# Mutating a minibinder against a bacterial DUF2200 protein

A lone cysteine sits in a loop of the target, a bacterial DUF2200 domain-containing protein. The binder is a helical miniprotein of 70 residues.

Target sequence: MKPTPEHNEKIAKLTFAGVYPHYVTKVEKKGRTKEELHQVIEWLTGFDENKLNELIEEKATFKTFFEKADLNPNAHLITGVICGYRIEEIDNELTRQARYLDKLVDELAKGRKMEKILRKSEISPSASSGTKIGNQKFTL

Starting binder: QSLAEILKDFGFSDKVIKEMVKYVKEQGDLEKFLDMSQDEFADEIKKNVKSVKPYEIYLLYLALMPYLFQ

Backbone model:
């Protein structure tokens, strides 16, 4: 059975600041750092540290938080089960984005290597003139 | 704010609320969840709160976070 519209609305009204201390505690108890947690959040959302701190201080809802995000184009590569439900089967976009974040935090806490957590395309590099988007080069 | 009131506000059934409250009374607290992975949390809840539906486990997890960290 899939989440109801009412369930998705309750998630949308939760604040990021309400869950953020749990994320910090969870990763630190497993020997990871707050800085690594921020790397994961920033990779997923496109925020820098200042923007992330601003959203925490504002007590931004998940709705506002993910609306302001520039979600990583590789986020769809985040698959599997989290909290008893498969992420790729979630239809509601906001709920799925929240579950992407939860999955990445869980992987960080489980000791997965950062380069495995931060999903990369499997596309083979090819020679080209080098096109730059943000801080990354694409070679096609 | 009691655990039961928090869960009611999140829309959990009375049966789930009763089971969760009973579980907490038997455990004494919820601090064990701080050390669990989310998969471990889901397994613990399925075992002890049998009326919860799988898609509700994530909502239960989110409902408990403010409670556990206040």
């Amino acid at each position: 059975m899939k989440p109801t519209p009412e369930h998705n609305e309750k998630i949308a009204k939760l604040t990021f600041a309400g869950v953020y201390p749990h994320y910090v505690t969870k990763v630190e108890k497993k020997g990871r750092t707050k800085e690594e947690l921020h790397q994961v959040i920033e990779w997923l959302t496109g925020f820098d540290e200042n923007k992330l701190n601003e959203l925490i201080e504002e007590k931004a809802t998940f709705k506002t938080f993910f609306e302001k995000a520039d979600l990583n184009p590789n986020a769809h590569l985040i698959t599997g089960v989290i909290c008893g439900y498969r992420i790729e089967e979630i239809d509601n976009e906001l709920t799925r984005q929240a579950r992407y974040l939860d999955k990445l935090v869980d992987e960080l806490a489980k000791g997965r290597k950062m380069e495995k957590i931060l999903r990369k395309s499997e596309i083979s590099p090819s020679a080209s003139s080098g096109t730059k988007i943000g801080n990354q080069k694409f070679t096609l | 704010q009691s655990l039961a009131e928090i869960l009611k506000d999140f829309g959990f059934s009375d049966k789930v609320i009763k089971e969760m409250v009973k579980y907490v009374k038997e455990q004494g607290d919820l601090e064990k969840f701080l050390d669990m992975s989310q998969d471990e949390f889901a397994d613990e809840i399925k075992k002890n709160v049998k009326s919860v539906k799988p898609y509700e486990i994530y909502l239960l997890y989110l409902a408990l976070m403010p409670y556990l960290f206040q």

Every structure and binding change described here is a computational prediction, not an observation. Each candidate carries one binder mutation and is compared with the template, the best design so far. The first template is the starting binder, which cannot be placed on the target with confidence.

## F69->Y

Does F69->Y strengthen binding to the target? No, predicted binding stays about the same. The mutation adds a hydroxyl to a ring in binder helix 5. Neither version docks convincingly, so there are no contacts to compare, and F69 stays.

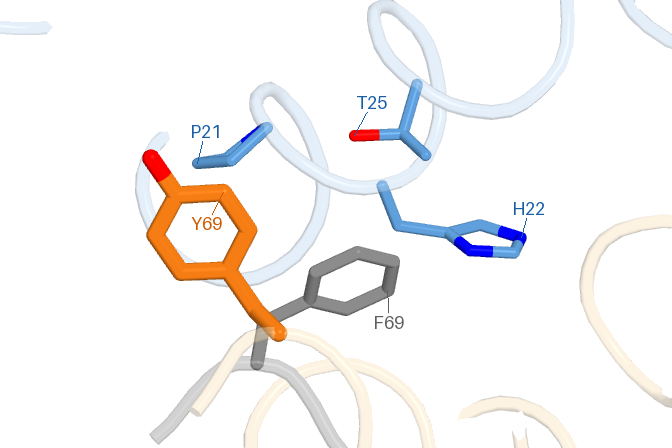
F69->Y, with the old side chain in gray, the new one in orange, and target P21, H22 and T25 in blue. These views use one predicted model apiece and draw its polar contacts as dashes; the description keeps to bonds found in a majority of the models.

## Y55->F

How does Y55->F rate as a modification? Neutral, most likely, by the prediction. Removing this hydroxyl from helix 5 leaves the binder's placement unresolved, and the template is unchanged.

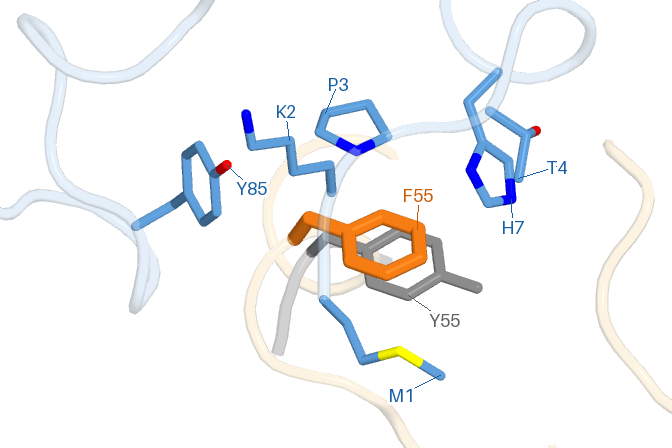
Y55->F with target M1, K2, P3, H7 and Y85.

## D39->N

Could D39->N boost affinity for the target? Yes, it is predicted to boost binding. The binder now has a credible pose, in which N39, in helix 4, hydrogen-bonds to the backbone of target V81 and C83. An amide can donate hydrogen bonds to backbone carbonyls, which aspartate would repel, and this may explain the gain. The candidate becomes the template.

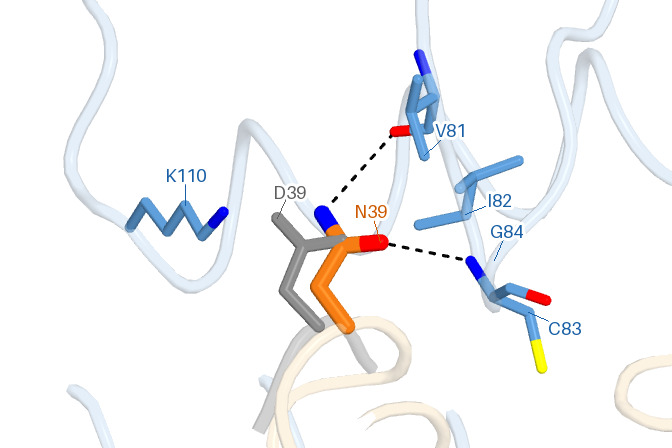
D39->N with target V81, I82, C83 and G84.

## N39->E

Is the N39->E candidate a better binder than the template? No, it is expected to bind worse. The pose that joined N39 to the target loop becomes uncertain. Glutamate restores the negative charge and lacks a hydrogen-bond donor, so it probably shares aspartate's difficulty.

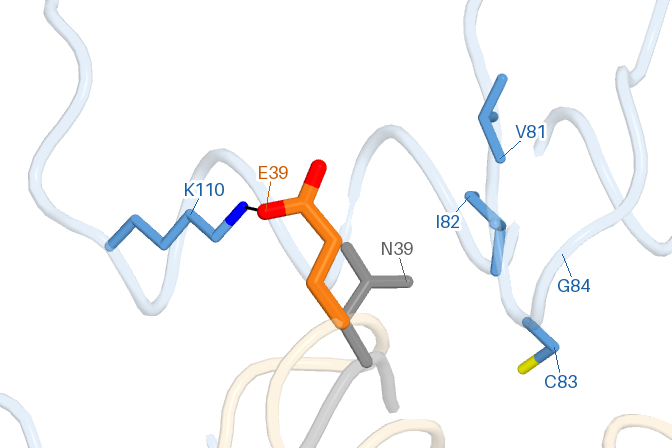
N39->E with target V81, C83, G84 and K110.

## N39->M

Does N39->M strengthen binding? No, computed binding gets weaker, and no reliable pose remains. Methionine is uncharged but cannot replace the amide's hydrogen bonds to target V81 and C83, which suggests that removing the charge is not enough. N39 stays.

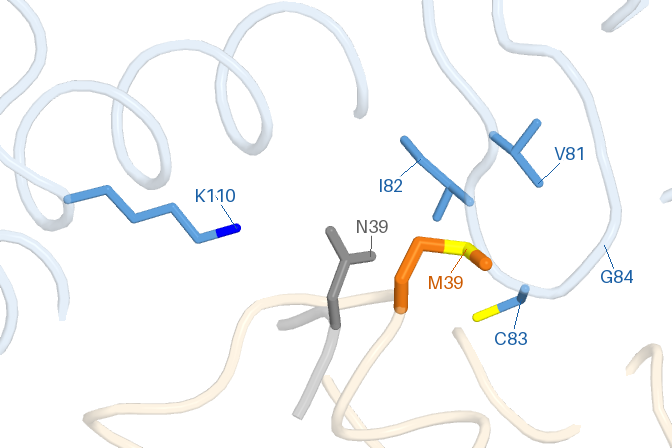
N39->M with target V81, I82, C83 and G84.

## Y58->W

How does Y58->W rate? Most likely neutral for predicted binding. In helix 5, Y58 rests against target I11, C83, R99 and D102 and hydrogen-bonds to D102. Tryptophan preserves all of this and also reaches target A98. Either aromatic donor seems to serve, and the template keeps tyrosine.

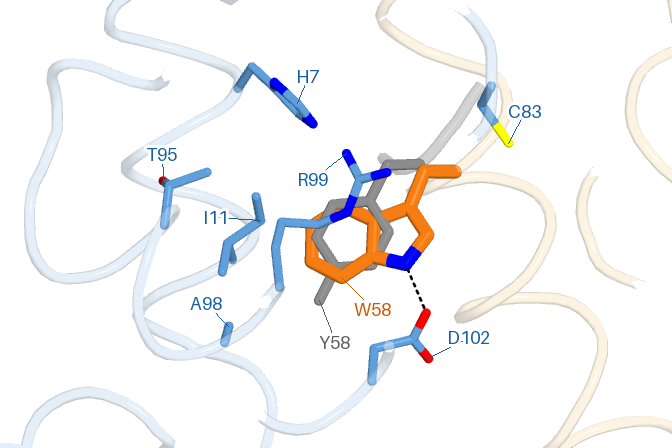
Y58->W with target I11, C83, A98, R99 and D102.

## L59->K

Could L59->K boost affinity? No, it is predicted to reduce binding sharply. L59, in helix 5, lies against target H7, whereas the lysine candidate has no dependable placement. A charge is probably costly where leucine offered a nonpolar surface.

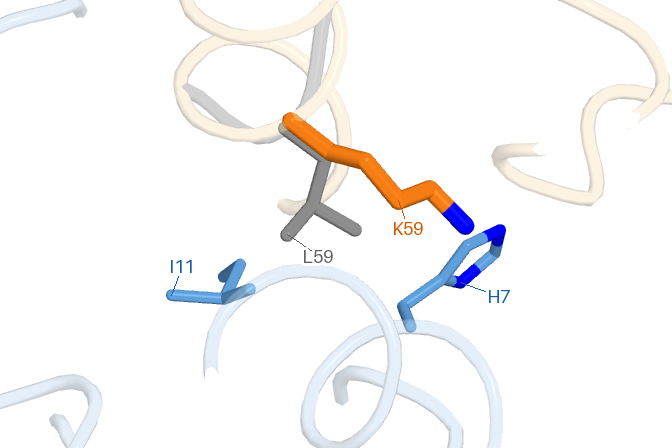
L59->K laid onto the earlier design's pose, with target H7 and I11.

## M65->Q

Is the M65->Q candidate a better binder? No, it is modelled as binding worse. M65, in helix 5, contacts target V19 and H22, and with glutamine the docking becomes doubtful. The two side chains are similar in length, so added polarity is the likely problem.

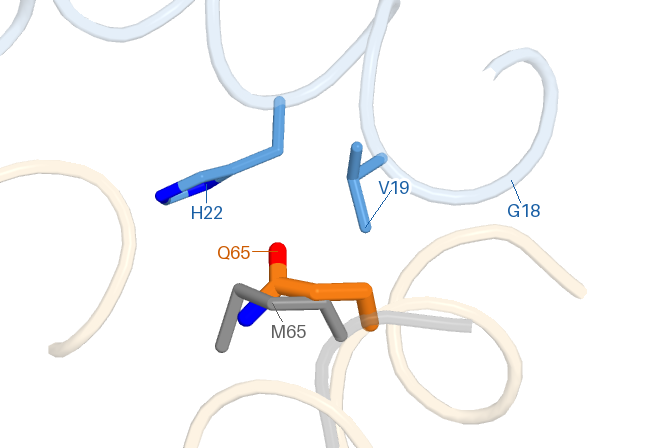
M65->Q with target G18, V19 and H22.

## M65->H

Does M65->H strengthen binding? No, predicted binding gets much weaker, again without a trustworthy pose. A rigid, polar ring may fit against target V19 and H22 less well than flexible, nonpolar methionine. M65 stays.

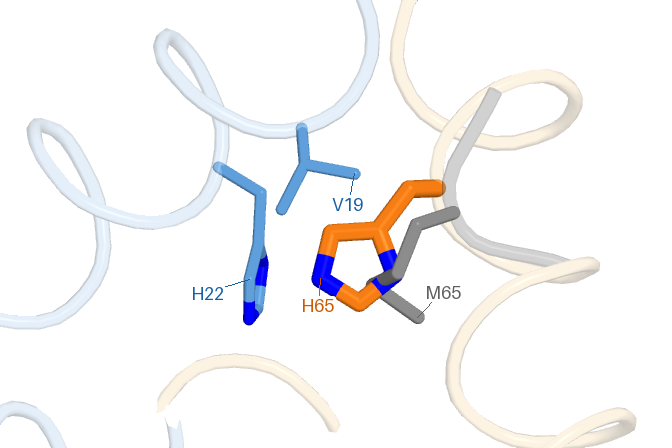
M65->H with target V19 and H22.

## Y55->T

How does Y55->T rate? Very harmful, according to the prediction. Y55 spreads across target M1, K2, P3 and Y85, while the threonine candidate finds no clear position. Threonine is probably too short to span that surface, and it is also less suited to a helix. Y55 is retained.

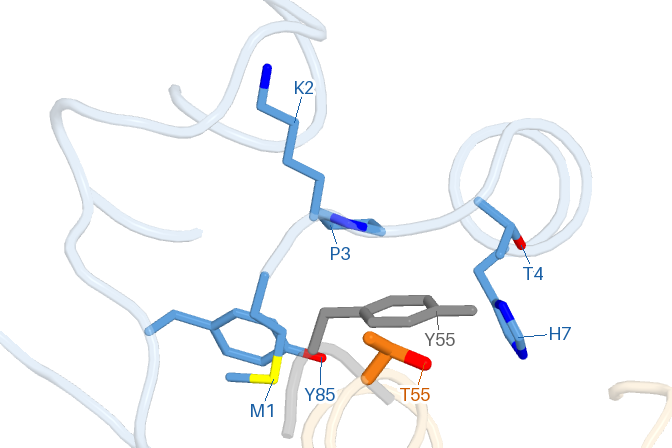
Y55->T with target M1, K2, P3 and Y85.

## L59->Q

Could L59->Q boost affinity? No, computed binding falls steeply. The arrangement with leucine against target H7 gives way to an uncertain one. Since neutral glutamine fares like lysine, the position seems to object to polarity in general.

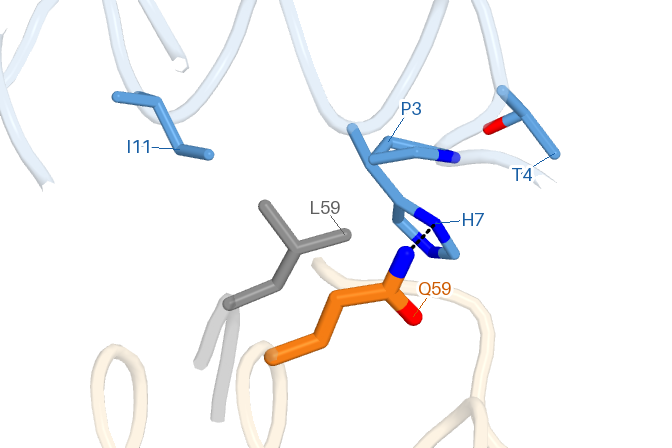
L59->Q with target P3, T4, H7 and I11.

## E56->A

Is the E56->A candidate a better binder? No, it is predicted to bind worse. E56, in helix 5, only grazes target H7, yet with alanine the pose is no longer reliable. So slight a contact does not explain the loss. E56 stays.

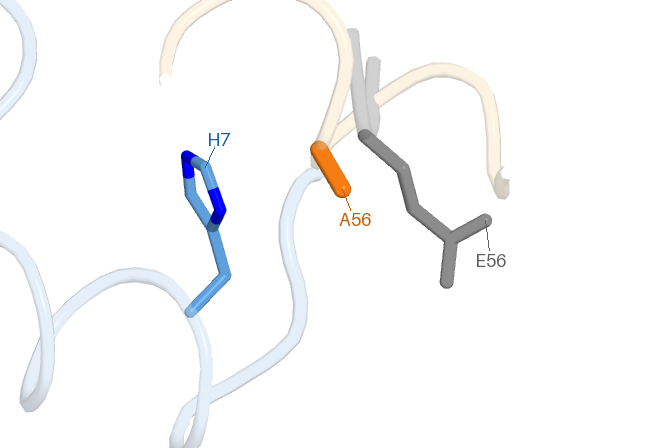
E56->A with target H7.

## F33->L

Does F33->L strengthen binding? No, modelled binding stays about the same. F33, in helix 3, brushes target H22, and leucine makes no lasting contact. Elsewhere, binder Y61 gains a hydrogen bond to target K26, while binder Q38 loses its packing against target D102 and N39 loses its bonds to the target backbone. These shifts may offset one another, and the mutation is not kept.

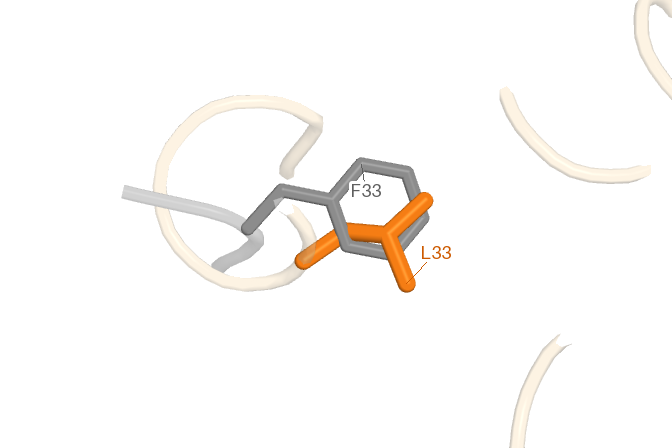
F33->L, with no target residue close enough to be drawn.

## L59->W

How does L59->W rate? Most likely harmful to predicted binding. Replacing the leucine beside target H7 again leaves the docking unsettled. Tryptophan is largely nonpolar, so its bulk may be at fault. The template keeps L59.

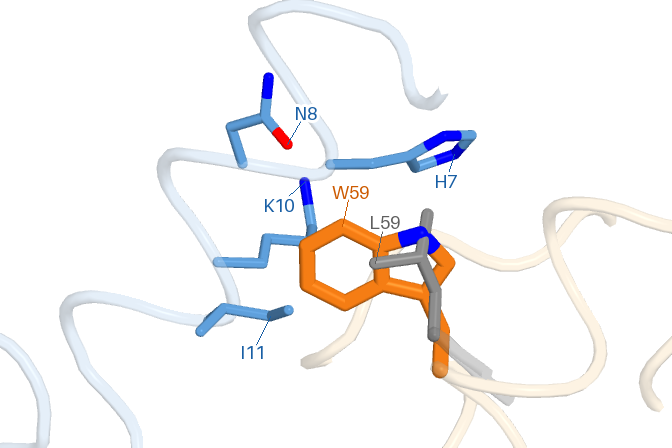
L59->W with target H7, N8, K10 and I11.

## P54->L

Could P54->L boost affinity? No, binding is expected to stay level. P54, in helix 5, lightly touches target C83 and Y85. Leucine settles against target G84 and Y85, and binder E31 gains a salt bridge to target K29. The added contacts bring no clear benefit, so P54 stays.

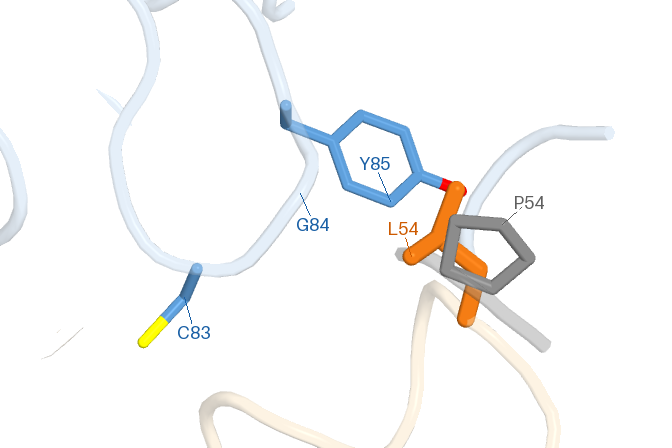
P54->L with target C83, G84 and Y85.

## P66->M

Is the P66->M candidate a better binder? Yes, it is predicted to bind far better. P66, in helix 5, hardly reaches target G18, whereas methionine presses against both L14 and G18. Binder E31 also gains a salt bridge to target K29, binder L34 meets that same lysine, and the backbone of binder M36 hydrogen-bonds to target K26.

Proline lacks the backbone NH that a regular helix needs, so the gain may reflect a better helix as well as new nonpolar contact. This candidate, carrying N39 and M66, becomes the template.

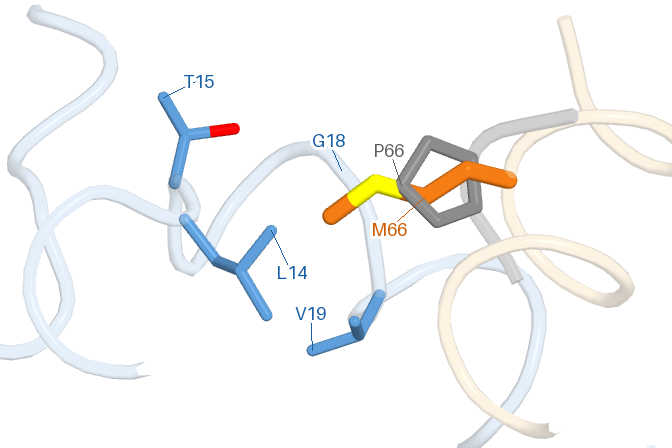
P66->M with target L14, T15, G18 and V19.

## L62->H

Does L62->H strengthen binding? Yes, it strengthens predicted binding. In helix 5, leucine contacts target L14, while histidine reaches V19 and Y23 as well. The flat ring may fit this partly aromatic patch better, outweighing the loss of binder M36's bond to target K26 and of M66's packing against target G18. H62 joins the template.

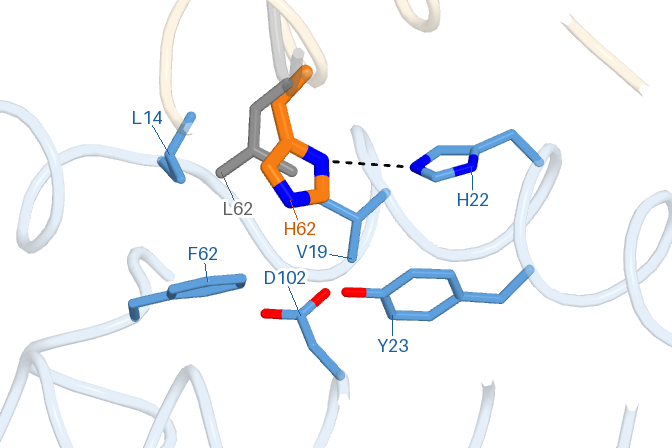
L62->H with target L14, V19, H22 and Y23.

## L59->A

How does L59->A rate? Harmful, most likely, in the computed comparison. In this template, L59 lies along target H7, K10, I11 and L14, and alanine retains only K10. Binder K53 and Y55 also lose target M1, and Y55 loses target K2.

New contacts do not make up the difference: binder F12 meets target K10, binder E56 forms a salt bridge with it, and binder Y58 reaches target I82. Alanine appears too small to fill leucine's place, so L59 stays.

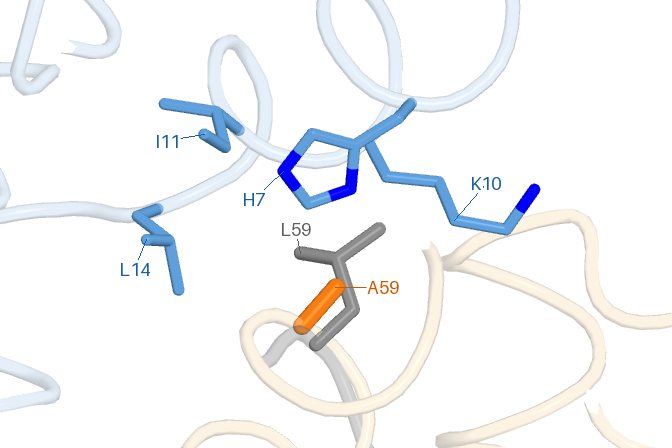
L59->A with target H7, K10, I11 and L14.

## D39->N + L62->H + P66->M

The best design overall combines these three mutations. It is predicted to bind far better than the starting binder, and its interface is modelled with confidence.

Final binder: QSLAEILKDFGFSDKVIKEMVKYVKEQGDLEKFLDMSQNEFADEIKKNVKSVKPYEIYLLYHALMMYLFQ

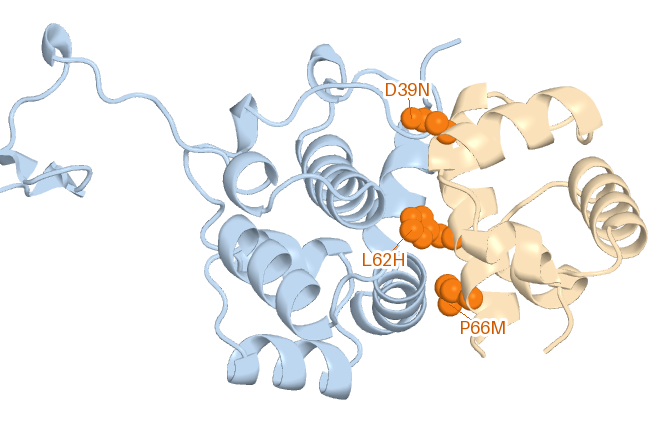
The whole final complex, with the target in pale blue, the binder in pale orange, and the side chains from D39->N + L62->H + P66->M as orange spheres.

## What this target wants from a binder

The predictions favor an interface carried mainly by aromatic and nonpolar side chains on binder helix 5. Position 55 suits a broad ring against the target's N-terminus and Y85. Position 58 accepts tyrosine or tryptophan, either of which hydrogen-bonds to target D102. Position 59 prefers leucine over the charged, polar, larger and smaller residues tried. Histidine is favored at 62, against target L14, V19 and Y23, and methionine at 65 and 66, although M66 may help partly by replacing proline.

Beside that helix, the predictions favor asparagine at binder position 39, which in the final design hydrogen-bonds to the backbone of target V81, C83 and G84. Binder Q38 bonds to target D102, and binder E31 and D35 pair with target K29, though no candidate tests these positions.

The changes to avoid are an acid or methionine at 39, threonine at 55, alanine at 56, a polar or poorly sized side chain at 59, a polar one at 65, and a return to proline at 66. Extra contacts alone, as at 54 and 58, do not ensure stronger predicted binding.